Engineer: The target is a Staphylococcus protein containing a TetR family transcriptional regulator C-terminal domain. How can a minibinder cover the nonpolar side chains on its helices while accommodating the charges around them?
Target: MGHLFRCISCLNQVIFAKNEIYCINEKKSLAMINEFPIKPKNYKNRIDNIVSSLSMDEYKTKQSIEELRKIIEETNRL
Starting binder: MTPEEEIRRLLKRVRAKGGSIEDFARVVLKNLLAEYDALEEIVDVRSSPDFSEEKLDAAFERAIERIRKAAQ

Predicted starting complex, target first:
Amino acid sequence: MGHLFRCISCLNQVIFAKNEIYCINEKKSLAMINEFPIKPKNYKNRIDNIVSSLSMDEYKTKQSIEELRKIIEETNRL
Amino acid sequence: MTPEEEIRRLLKRVRAKGGSIEDFARVVLKNLLAEYDALEEIVDVRSSPDFSEEKLDAAFERAIERIRKAAQ
Repeated sequence: MGHLFRCISCLNQVIFAKNEIYCINEKKSLAMINEFPIKPKNYKNRIDNIVSSLSMDEYKTKQSIEELRKIIEETNRL
Repeated sequence: MTPEEEIRRLLKRVRAKGGSIEDFARVVLKNLLAEYDALEEIVDVRSSPDFSEEKLDAAFERAIERIRKAAQ
């Protein structure tokens, strides 16, 4: 689980950098990114869904990890 | 150390060397890929039909090394 939150933290920082902004307050990162012109499609909702599924079964966890991979690939292409 | 503190240390180090925001993004992306690879392996081990606590412990040890190498 810690690795998931570290992935999300890293993702947010990459997106901020793509928008040429340094992020100082990471607590507001998703809300700020939602207003950015350069971001993965539906980023906030997709991340919220991944986080909300953490306590679910192994099958939902694997689905969330696959969705996270897609988001990472999209972020890398921005 | 929290992920937020780790990121702030990395930003400070890149800025101290005169690095650009793009240099920062590249370093963070490397860390991101290492964290994702660790996560994927741990999830794969936990869902494996031949799961064992020994295999899980080994996966966590490999995860630590992945992150350490990426930070170099």

Analyst: The binder lays its second helix across target C10, I65 and I72, with R6, E20 and K62 nearby, and its first helix reaches target Y22. Every structure and binding outcome here is computed; none is measured.

Engineer: What do E4T in the first helix and V43L in the second do?

Analyst: They are predicted to impair binding greatly. Binder E4 lies against the like-charged target E26, and V43 against target T61, K62 and I65. The variant has no reliable placement, so neither mutation can be singled out.

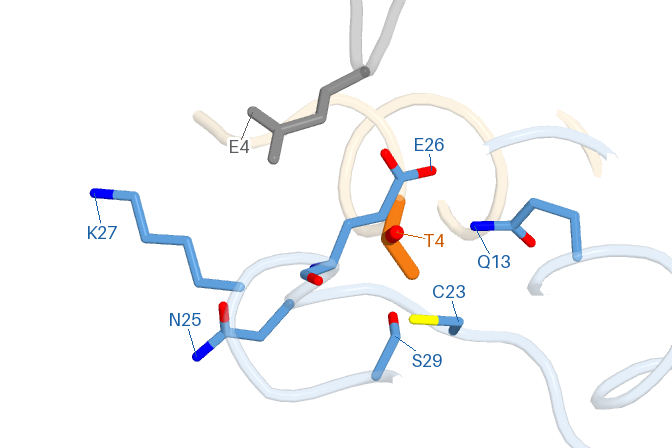
E4T near target E26, with the variant laid onto the earlier pose; old side chains are gray, new ones orange and target residues blue. In every panel, a dashed line is a polar contact in that particular model; a bond that most other predictions lack is treated as absent in the text.

Engineer: And L39T with E40R, in the second helix?

Analyst: The calculation disfavors them. L39 touches target H3, L4 and I65, while threonine keeps only L4, hydrogen-bonding to its backbone. R40 reaches target I65 but brings positive charge near R69. Lost nonpolar contact or repulsion could be responsible.

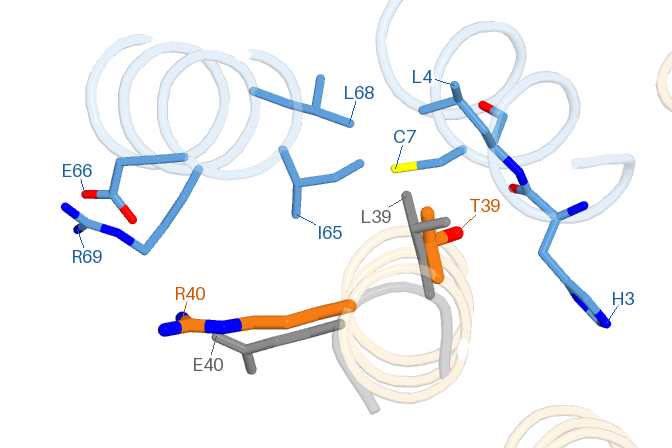
L39T and E40R among target H3, L4, I65 and R69.

Engineer: What about R26K and S47L, on the same helix?

Analyst: These are predicted to improve binding, and both carry forward. Position 26 has no lasting target contact either way. Position 47 trades a hydrogen bond to target K62 for packing against E58, which may help, though the mutations are not separated.

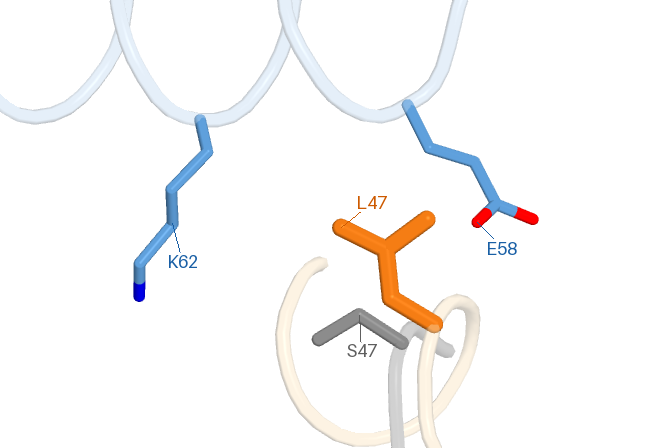
S47L beside target E58 and K62.

Engineer: How do R8M, in the first helix, and L39I fare?

Analyst: They are strongly disfavored against the best design so far. R8 only grazes target I24, whereas L39 sits against H3, L4 and I65. Isoleucine branches nearer the backbone and might fit poorly, but no dependable pose emerges to show it.

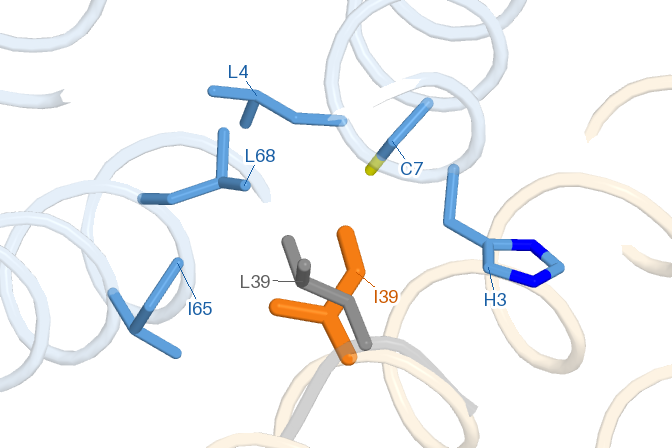
L39I near target H3, L4 and I65.

Engineer: And L39V alone?

Analyst: Predicted binding is sharply impaired. Valine touches the same target residues, but binder A38, E40 and V43 each lose contact nearby. Leucine's reach and shape seem to matter, consistent with the threonine and isoleucine variants.

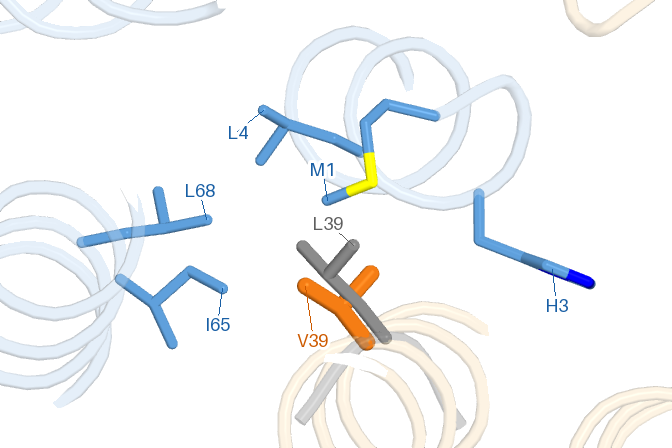
L39V against target H3, L4 and I65.

Engineer: What does E22Q do, early in the second helix?

Analyst: The calculation favors it, making this the best design so far. Glutamate has no lasting contact, while glutamine hydrogen-bonds to the backbone of target A17. Its amide can donate that bond, and shedding negative charge near target E20 probably helps too.

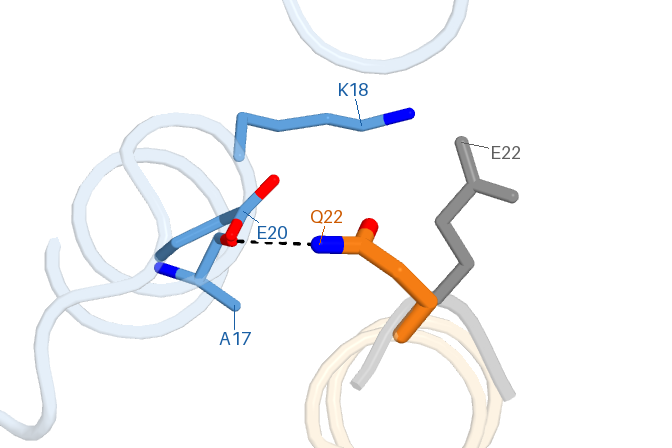
E22Q beside target A17 and E20.

Engineer: What of P3V in the first helix and L33K in the second?

Analyst: They are predicted to improve binding and are kept. Valine retains proline's contact with target R6 and adds S9, while position 33 goes from brushing target I72 to brushing N76. Binder E35 also gains a salt bridge to target R6, and Q22 a hydrogen bond to E20. The credit cannot be divided.

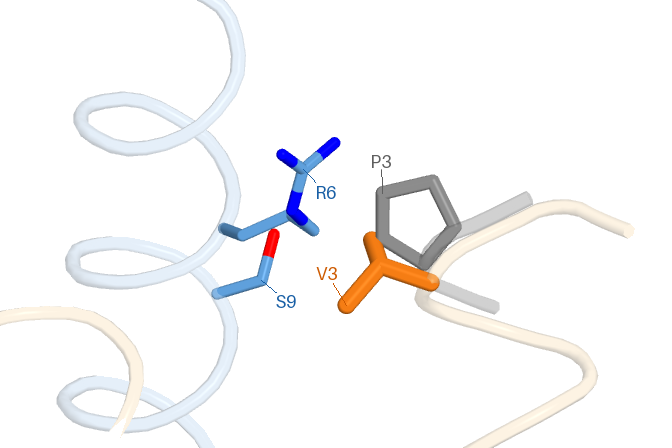
P3V next to target R6 and S9.

Engineer: And L32K, midway along the second helix?

Analyst: It is heavily disfavored. L32 nestles among target C7, C10, L11 and I72, and with lysine the complex has no trustworthy pose. Burying a charge in that nonpolar patch is the likely cost.

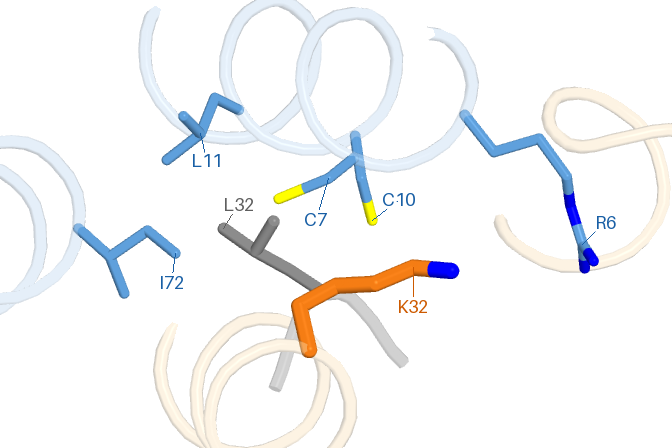
L32K amid target C7, C10, L11 and I72.

Engineer: How about I7V in the first helix with L29H in the second?

Analyst: The pair is predicted to impair binding severely. The shorter valine keeps target Q13 but loses S9, and histidine touches target N76 as leucine does. Binder Q22 loses its bond to target E20. These modest changes do not readily explain so large a drop.

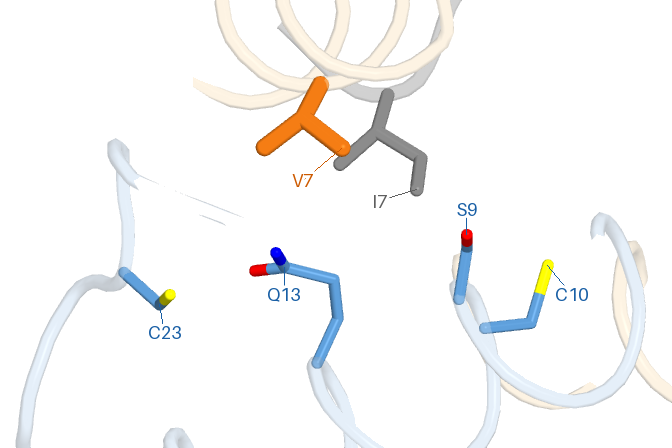
I7V near target S9 and Q13.

Engineer: What happens with V28L and L32M, a helical turn apart?

Analyst: The calculation strongly disfavors them. Position 28 shifts from target C10 and V14 to Q13 and V14, and methionine at 32 loses target C7. Both remain nonpolar, which suggests that shape matters on this patch.

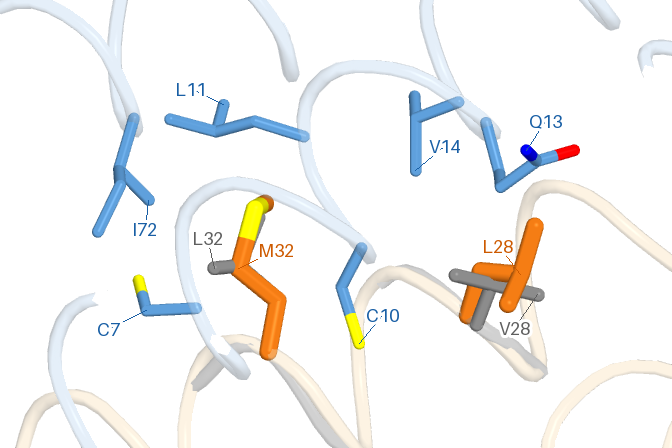
V28L and L32M against target C7, C10, Q13 and V14.

Engineer: And I21Y in the second helix with F60A in the third?

Analyst: Together they are predicted to impair binding. Binder I21 touches target A17, E20, I21 and Y22; tyrosine keeps only A17 and E20, and neighboring Q22 loses its hydrogen bonds. Alanine gives up only F60's glancing contact with target H3.

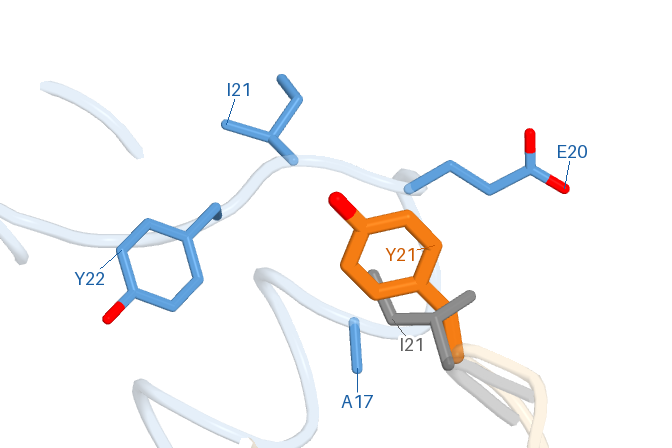
I21Y beside target A17, E20, I21 and Y22.

Engineer: What about Q22E and A38H, both in the second helix?

Analyst: They are strongly disfavored, with no reliable pose. Glutamate cannot donate glutamine's hydrogen bonds to target A17 and E20, and histidine may crowd target H3, where alanine fits. The earlier E22Q result implicates the glutamate without clearing the histidine.

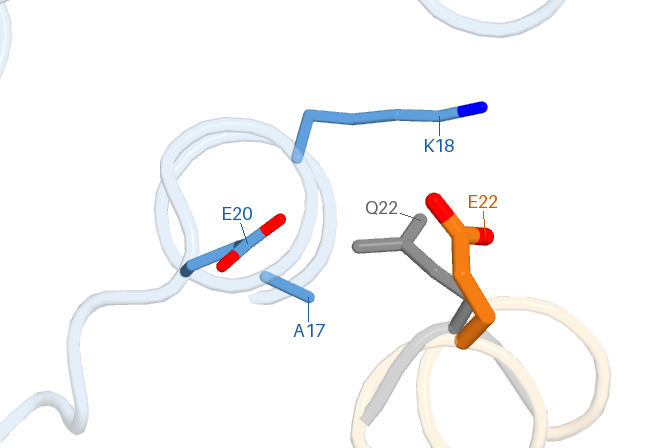
Q22E near target A17 and E20.

Engineer: And I21Y by itself?

Analyst: It is predicted to impair binding greatly. Tyrosine touches target Y22 this time but still misses target I21, and binder Q22 again loses its hydrogen bonds. The ring seems too bulky beside this loop. The contacts do not explain the milder loss with F60A.

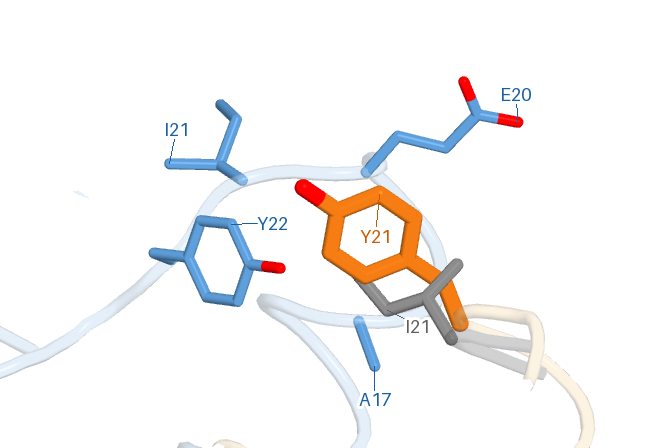
I21Y alone, with target A17, E20, I21 and Y22.

Engineer: How do R15F, in the first helix, and V43M fare?

Analyst: The calculation weighs heavily against them. Phenylalanine rests on target Y22, which arginine only skims, while methionine keeps target I65 but swaps T61 for M1. Binder I21 and Q22 also lose contact with the target loop, so the added bulk may shift the fit.

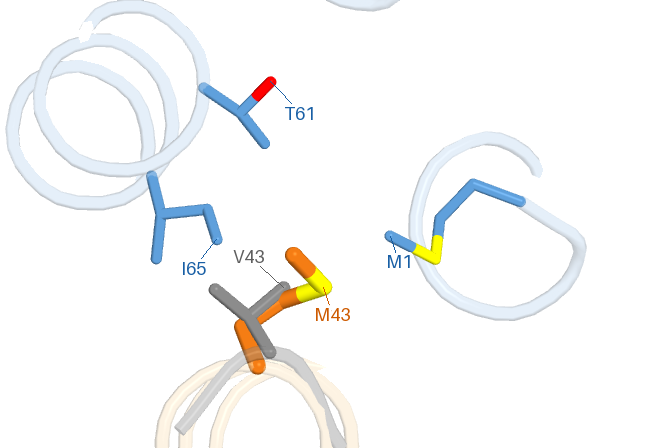
V43M among target M1, T61 and I65.

Engineer: And L11R in the first helix with F60W in the third?

Analyst: These are disfavored. Arginine lies against target Y22 as leucine does, and tryptophan loses the faint contact with target H3. The contacts offer little explanation.

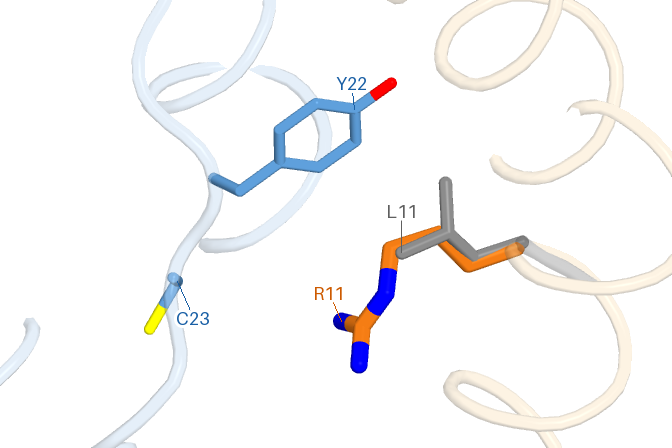
L11R beside target Y22 and C23.

Engineer: What do N31L and Y36F do in the second helix?

Analyst: They are predicted to improve binding and carry forward. Leucine reaches target C10, where asparagine has no lasting contact. Phenylalanine gives up the hydrogen bond to target I65's backbone but still packs against I65, L68, R69 and I72. Binder E40 gains a salt bridge to target R69, though it also nears E66. Better nonpolar coverage is a plausible reason.

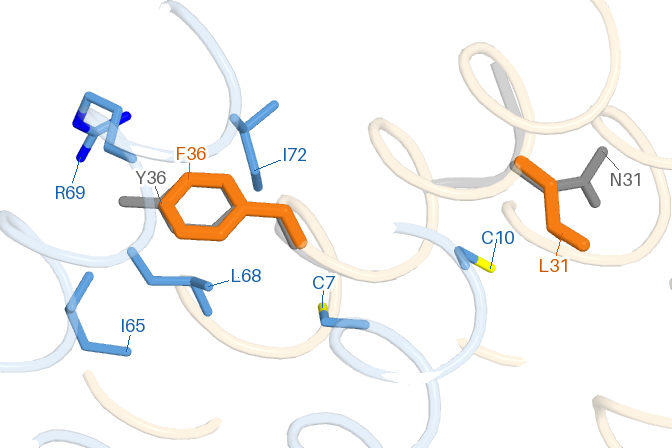
N31L and Y36F against target C10, I65, L68, R69 and I72.

Engineer: And F36L with D44N, farther along that helix?

Analyst: The calculation disfavors them. Leucine gains target C7 but loses I72, and asparagine reduces the salt bridge with target K62 to a hydrogen bond. Either could contribute.

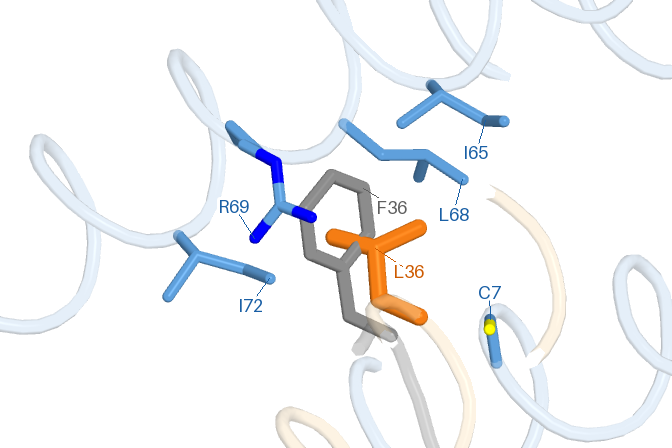
F36L among target C7, I65, L68, R69 and I72.

Engineer: Which design comes out best overall?

Analyst: The one with P3V, E22Q, R26K, N31L, L33K, Y36F and S47L. It has a confidently modelled interface and is predicted to bind far better than the start.
Final binder: MTVEEEIRRLLKRVRAKGGSIQDFAKVVLKLLKAEFDALEEIVDVRLSPDFSEEKLDAAFERAIERIRKAAQ

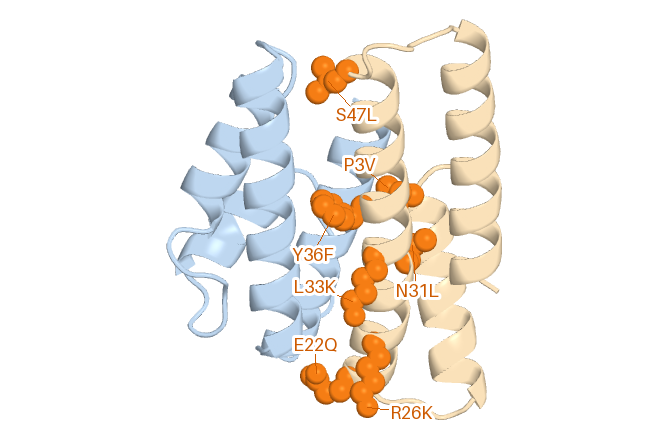
The final complex, with the target pale blue, the binder pale orange and side chains that differ from the start as orange spheres.

Engineer: So what does this target want?

Analyst: The predictions favor a closely fitted nonpolar face on the binder's second helix. The clearest cases are L32 on target C7, C10, L11 and I72, L39 on target H3, L4 and I65, and I21 by the target's E20 to Y22 loop, with a neutral hydrogen-bond donor, Q22, next to it. Binder V28, L31, F36, V43 and L47 extend that face, although their evidence comes from paired mutations. At the edges, binder E35, E40 and D44 form modelled salt bridges with target R6, R69 and K62.

The predictions argue against a positive charge at binder position 32, a negative charge at 22, a large ring at 21, and side chains that branch near the backbone at 39.